Mutating a minibinder against bacterial 7,8-dihydroneopterin aldolase

The target was bacterial 7,8-dihydroneopterin aldolase.

Target sequence: MTTDRILLADMVFQARHGVHAHEKTTDQRFEVDTELFLDLQPAGLEDDLARTLDYGRVYETVRTIVESTTFNLIEALAEAISHELLSDFPALEEVVVRVRKPQVQLGGPLAHAGVEIRRRRSGRPEIRG

Starting binder sequence: LDALLASIAERLRRDGVSEMRPAFQELDAALRRAGVSRDEYLRYLSQFNRIVREARREERERQQ

Folding the sequences together gives this model.
Amino acid sequence: MTTDRILLADMVFQARHGVHAHEKTTDQRFEVDTELFLDLQPAGLEDDLARTLDYGRVYETVRTIVESTTFNLIEALAEAISHELLSDFPALEEVVVRVRKPQVQLGGPLAHAGVEIRRRRSGRPEIRG
Amino acid sequence: LDALLASIAERLRRDGVSEMRPAFQELDAALRRAGVSRDEYLRYLSQFNRIVREARREERERQQ
């Protein structure tokens, strides 16, 4: 497992995720970070675009999910983003996805609610049960 | 569900990406009604997301 990563940080979208009915029909600000773990040495040594990920394609993958779906939970949104990134970019070993909801209303002031998840390509069960 | 995804693809090509949220809601409702596993849900969602990305790309190309 490499510690090298590509970082797309503070991607901002207008979208409709939340449990309340008005959240499903009215846009809110959502902020997304992605950390994309893969060995970056080949691209760096060769200065070769073909040996790294297309950052524009990554951005569009995230944007499409955030803008096209309407989940109740940002946990579900984060899960969907992580699954799509691992599916679309076979070279990835692991992703970290953060989703923030700065306009959340919880009854008092806060900067945002958010989730952070980490998912690896390996899904093999390691134990009998 | 495959027929629904095909219908969604045609709808987005014909009527534009503005239909993406209504189309997602139809897919999500159908998947919940069918009781698919979480892995199956994510696979169908990935197909949906590819359809939306392709529709967006085609719209950009027409505007060039």
């Amino acid at each position: 497992m490499t510690t090298d990563r590509i970082l797309l940080a503070d991607m901002v979208f207008q979208a409709r995720h939340g449990v309340h009915a008005h959240e499903k029909t009215t846009d809110q600000r959502f902020e997304v970070d992605t950390e994309l773990f893969l060995d970056l040495q080949p691209a760096g040594l060769e200065d070769d675009l073909a040996r790294t990920l297309d950052y524009g394609r990554v951005y569009e993958t995230v944007r499409t999910i955030v803008e096209s779906t309407t989940f109740n939970l940002i946990e579900a949104l984060a899960e969907a983003i992580s699954h799509e990134l691992l599916s679309d970019f076979p070279a990835l070993e692991e992703v970290v996805v953060r989703v923030r909801k700065p306009q959340v209303q919880l009854g008092g002031p806060l900067a945002h609610a958010g989730v952070e998840i980490r998912r690896r390509r390996s899904g093999r069960p390691e134990i009998r049960g | 569900l495959d027929a629904l995804l095909a219908s969604i693809a045609e709808r987005l090509r014909r009527d534009g990406v503005s239909e993406m949220r209504p189309a997602f809601q139809e897919l999500d409702a159908a998947l919940r009604r069918a009781g698919v596993s979480r892995d199956e849900y994510l696979r169908y969602l990935s197909q949906f997301n590819r359809i939306v990305r392709e529709a967006r790309r085609e719209e950009r190309e027409r505007q060039q």

All structures and binding outcomes here were predicted by computer, and none was measured.

1. The first design put S46R into the starting sequence, which served as the initial template. Ser46, on binder helix 3, hydrogen-bonded to the target's Glu84. The modelled interaction got weaker. Arg46 lay against target Glu84 and Ser87 but formed no salt bridge to replace the hydrogen bond. Although the charges were complementary, arginine was probably too long to aim its charged tip at so close a partner.

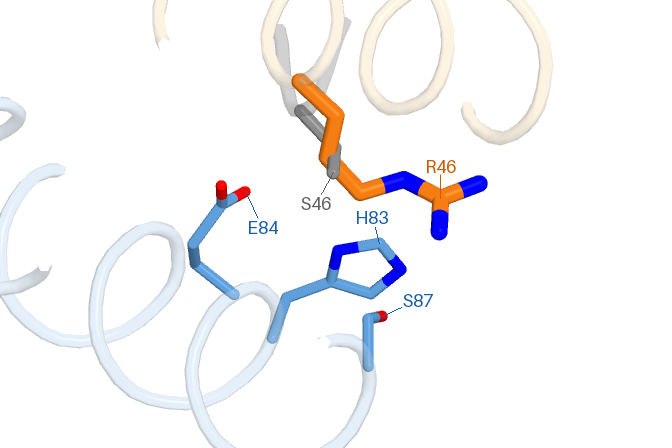
S46R beside target His83, Glu84 and Ser87, with the old side chain in gray, the new one in orange and target residues in blue. Only one of the repeated predictions is pictured each time, with dashes for its possible hydrogen bonds; the text counts only contacts that most of the models share.

2. L42N changed a helix 3 leucine that rested against the target's His83. This mutation was computed to be highly unfavorable. The binder could not be placed reliably, so there were no new contacts to interpret. A short polar amide was likely a poor substitute for nonpolar surface against the histidine ring.

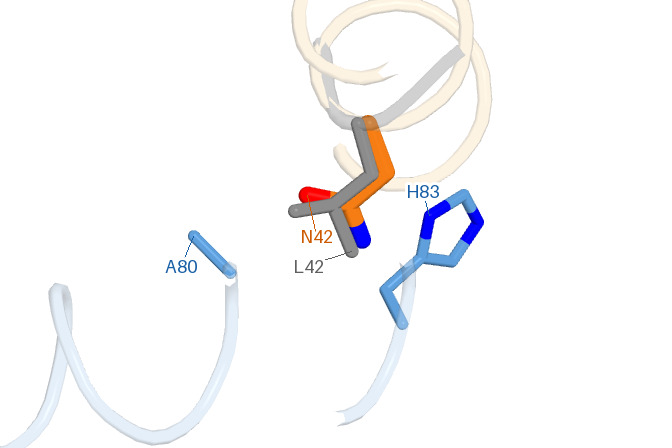
L42N, overlaid on the template's pose, with target Ala80 and His83.

3. Arg21 on binder helix 2 was mutated in R21Y. It had formed a salt bridge with target Asp27, hydrogen-bonded to the backbone of Glu67, and touched Ser68 and the similarly charged Arg16. The modelled interaction became much weaker, and no dependable binding arrangement emerged. Tyrosine cannot form a salt bridge, which suggests that arginine's polar contacts outweighed any repulsion from target Arg16.

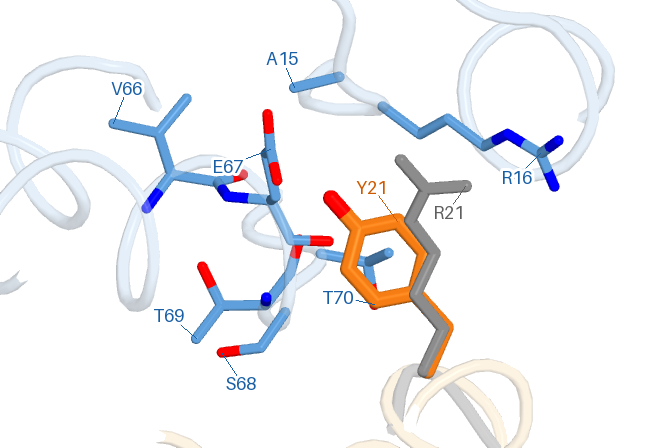
R21Y, superimposed on the template's pose, among target Ala15, Arg16 and Val66 through Thr70.

4. R53L replaced a helix 3 arginine that touched target Thr64 and made salt bridges with Glu84 and Asp88. The computed effect was very unfavorable, and the binder's position became uncertain. At least in this template, pairing with that acidic patch appeared to matter, and an uncharged leucine could not provide it.

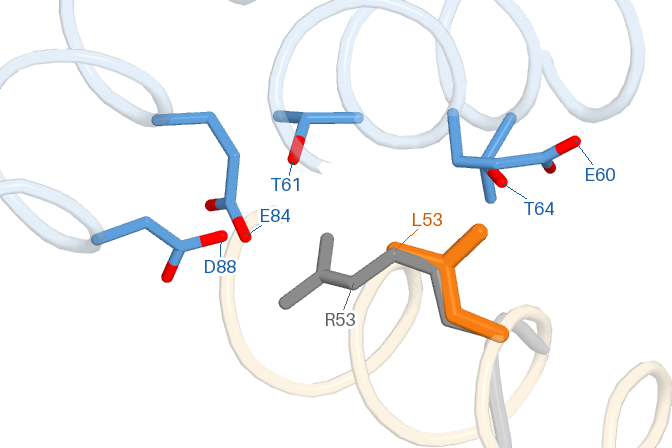
R53L, placed on the template's pose, near target Glu60, Thr61, Thr64, Glu84 and Asp88.

5. In M20Y, the mutated residue was a helix 2 methionine lying across target Glu67 and Ser68. The result was a weaker modelled interaction. Tyr20 kept the contact with Ser68 but lost Glu67, perhaps because a rigid ring followed the surface less closely than flexible methionine.

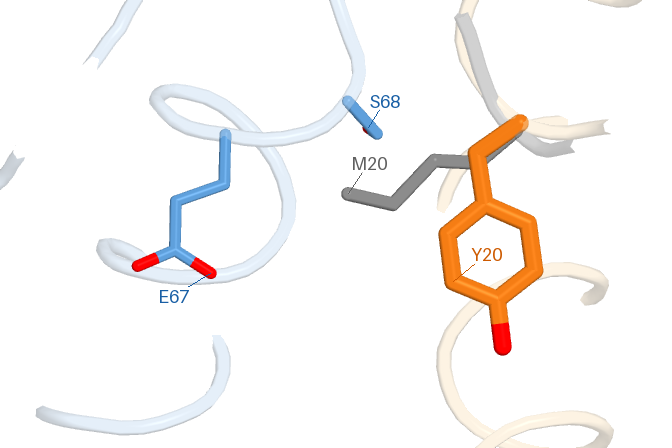
M20Y next to target Glu67 and Ser68.

6. L42Y returned to the binder leucine beside target His83. The modelled interaction got stronger, and this design became the template. Tyr42 reached target Ala80 as well as His83, while binder Asn49 picked up a contact with target Thr64. Taken with the asparagine result, this suggested that the site suited a large side chain with a broad nonpolar face, able to cover more of the target helix.

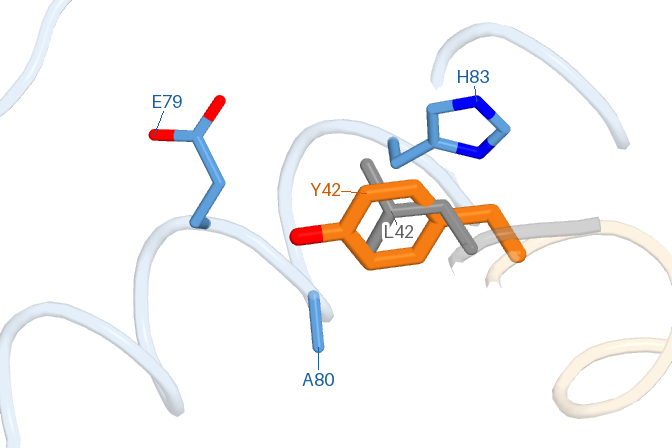
L42Y with target Glu79, Ala80 and His83.

7. D2E lengthened an acidic residue on binder helix 1 that had no stable contact with the target. The modelled interaction was essentially unchanged, so the template kept Asp2. Glu2 made no lasting contact either, and little effect would be expected from a conservative swap outside the interface.

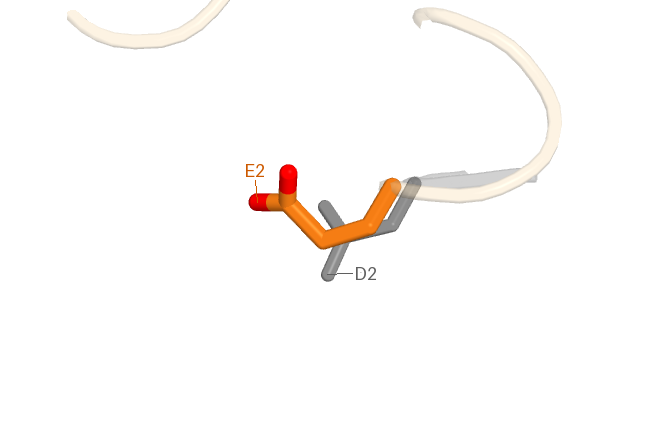
D2E, with no target residue near enough to show.

8. M20Y was next made on the Tyr42 template, where binder Met20 still touched target Glu67 and Ser68. It was computed to be unfavorable. Tyr20 again retained only Ser68, and this time binder Phe48 also lost its contact with that serine. Getting the same outcome in both backgrounds pointed to a local problem with the ring's fit.

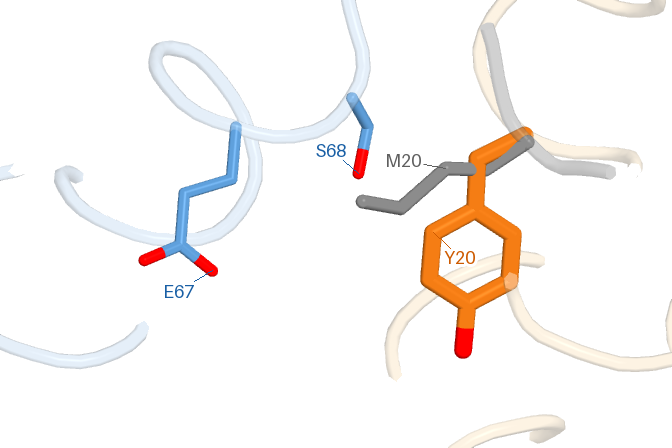
M20Y on the Tyr42 template, beside target Glu67 and Ser68.

9. R38V exchanged a helix 3 arginine, which had no persistent target partner, for a small nonpolar residue. The mutation was computed to be favorable and joined L42Y in the template. Val38 had no persistent partner either, so the contacts did not explain the gain.

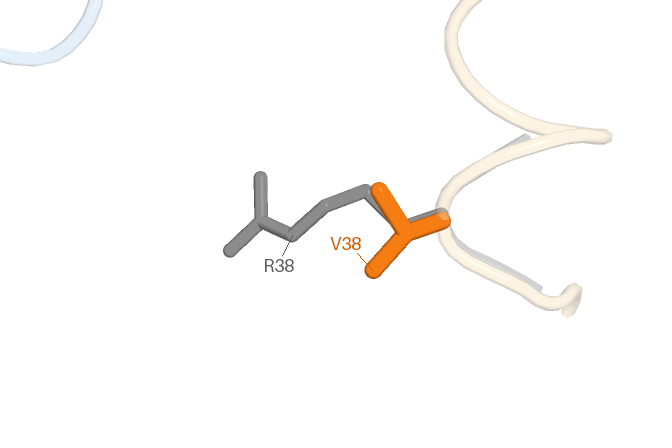
R38V, with no target residue within drawing distance.

10. Y41Q removed a helix 3 aromatic ring that only grazed target Phe71. The modelled interaction weakened sharply. Gln41 made no stable target contact, and the hydrogen bond from binder Gln25 to target Thr70 disappeared. The ring may have helped seat neighboring binder residues against this target loop, making it more important than its light contact implied.

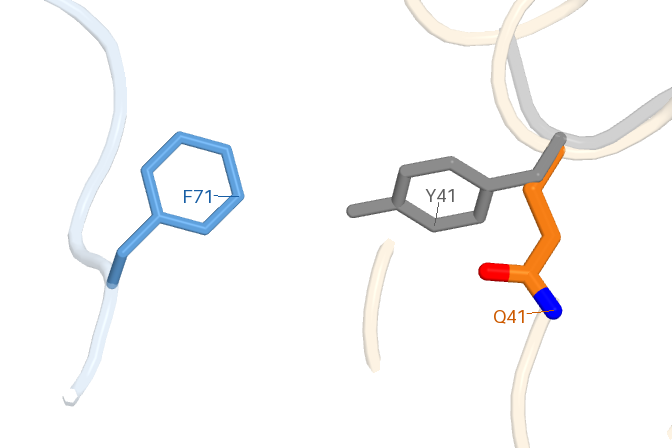
Y41Q near target Phe71.

11. Phe24 on binder helix 2 lay along the target loop at Thr69, Thr70 and Phe71, and F24K made it a lysine. This was computed to be strongly unfavorable. Lys24 touched only target Ser68. Binder Arg21 and Gln25 lost their contacts with target Thr70, and binder Asn49 lost its hydrogen bond to target Ser68. Binder Arg53 also came near the positive target Arg57. New contacts from binder Tyr41 to target Phe71 and binder Arg56 to target Thr64 did not compensate. The loop probably needed the broad, uncharged ring to lean on.

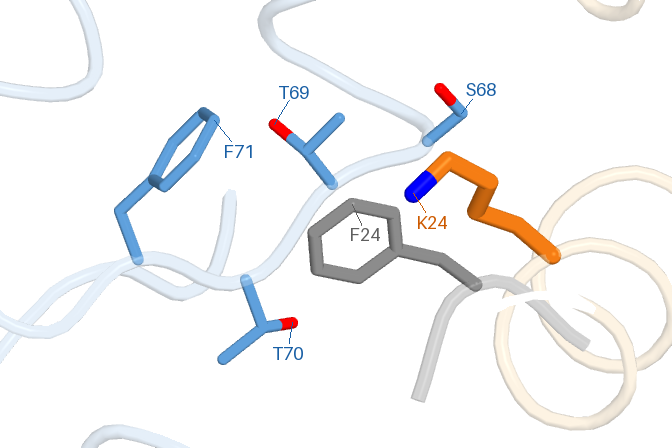
F24K alongside target Ser68, Thr69, Thr70 and Phe71.

12. N49L altered a helix 3 asparagine that touched target Thr64 and hydrogen-bonded to Ser68. The modelled interaction grew stronger, and the mutation was carried forward with L42Y and R38V. Leu49 gave up the hydrogen bond but nestled against target Thr64, Ile65 and Glu84. The added nonpolar packing seemed to be worth more, plausibly because an amide must shed water before it can bond across an interface.

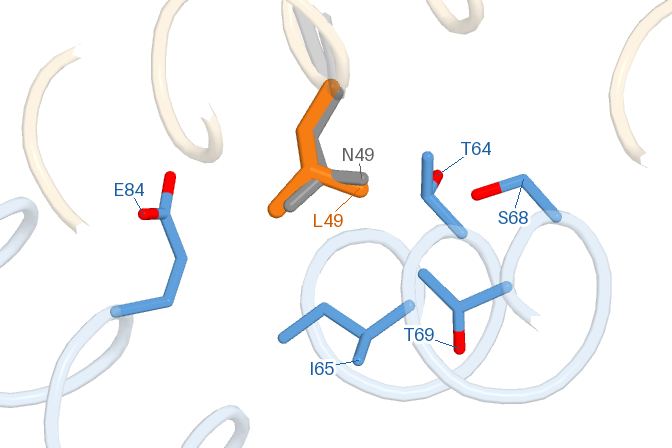
N49L among target Thr64, Ile65, Ser68, Thr69 and Glu84.

13. V52L enlarged a helix 3 valine seated against target Thr64 and Ser68. A weaker modelled interaction followed. Leu52 held on to Thr64 but no longer met Ser68. The compact valine apparently fitted between them, while leucine's extra carbon moved its branch out of place.

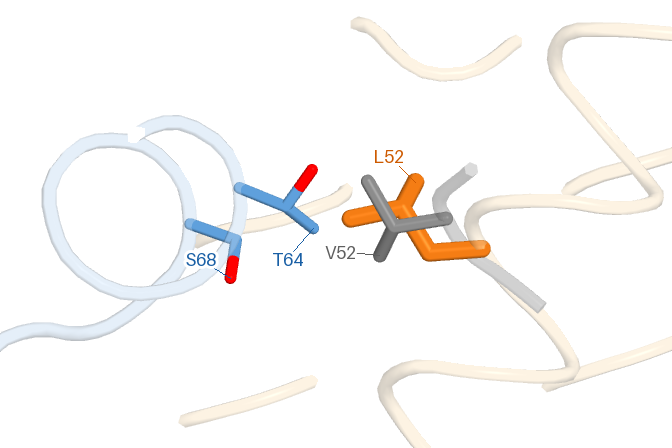
V52L with target Thr64 and Ser68.

14. F48D put an aspartate where a helix 3 phenylalanine had touched target Ser68. The modelled interaction was far weaker. Asp48 had no consistent target contact, binder Arg21 lost its packing against target Ser68 and Thr70, and binder Phe24 traded Thr70 for Ser68. Binder Arg53 regained salt bridges to target Glu84 and Asp88 without rescuing the design. These scattered changes suggested that Phe48 also supported the placement of binder helix 2.

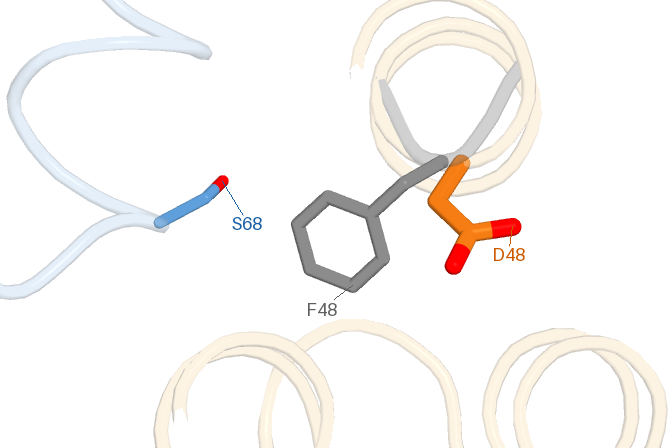
F48D beside target Ser68.

15. E54R reversed the charge of a helix 3 glutamate with no regular target partner. Its computed effect was about neutral, and the template stayed as it was. Arg54 likewise failed to engage the target, which probably explained why either charge was tolerated.

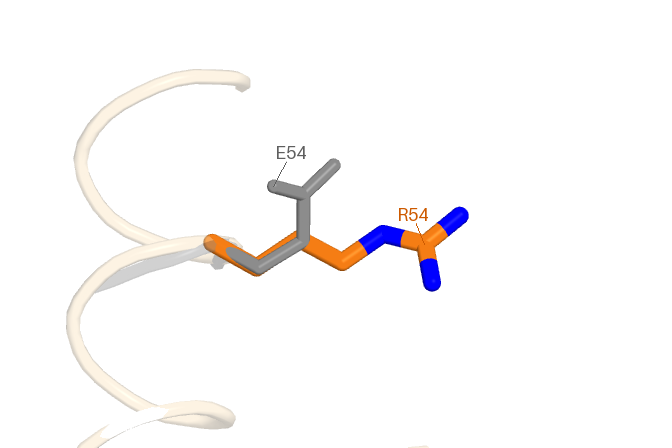
E54R, with no target residue close enough to appear.

16. F24N placed a small polar residue at the binder position whose ring covered target Thr69, Thr70 and Phe71. The mutation was computed to be very unfavorable. Asn24 touched Thr69 and hydrogen-bonded to the backbone of Thr70, but binder Arg21 and Gln25 lost their own contacts with Thr70. Elsewhere, binder Arg53 paired with target Asp88, and binder Arg56 hydrogen-bonded to target Thr64. As with lysine, added polar contacts seemed unable to replace the ring's coverage of the loop.

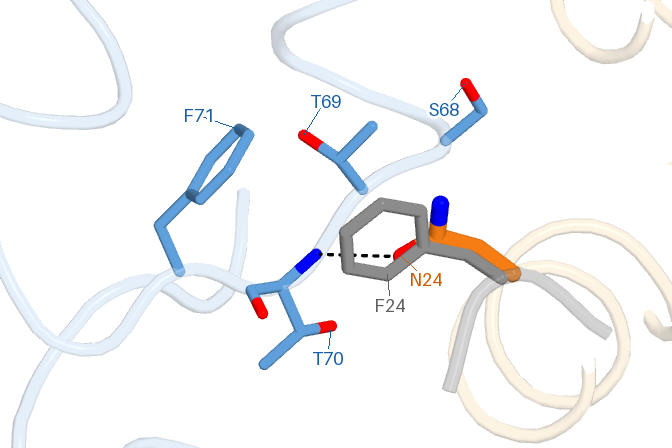
F24N against target Ser68, Thr69, Thr70 and Phe71.

The best design overall combined R38V, L42Y and N49L. Its modelled interaction was much stronger than that of the starting binder, and its interface was predicted with confidence.

Final binder sequence: LDALLASIAERLRRDGVSEMRPAFQELDAALRRAGVSVDEYYRYLSQFLRIVREARREERERQQ

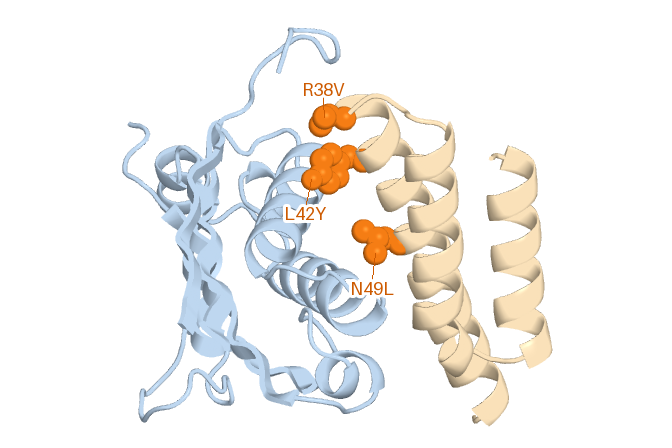
The whole final complex, with the target in pale blue, the binder in pale orange and the side chains changed by R38V, L42Y and N49L as orange spheres.

On binder helix 2, the predictions favored an aromatic Phe24 against the target's Thr69 to Phe71 loop, Arg21 reaching target Asp27 and the Glu67 backbone, and a flexible Met20 over target Glu67 and Ser68. On binder helix 3, they favored a broad Tyr42 against target Ala80 and His83, a nonpolar Leu49 by target Ile65, a compact Val52, and a small Ser46 bonded to target Glu84. Binder Val38 was preferred for reasons that remained unclear.

The predictions also favored keeping the binder's Tyr41 and Phe48 rings despite their limited direct contact, along with Arg53, although that was tested only in the starting template and its salt bridges were absent from the final model. They argued against polar or charged replacements at binder positions 24, 41 and 48, a small amide at 42, loss of the positive charge at 21 or 53, and extra bulk at 20, 46 or 52.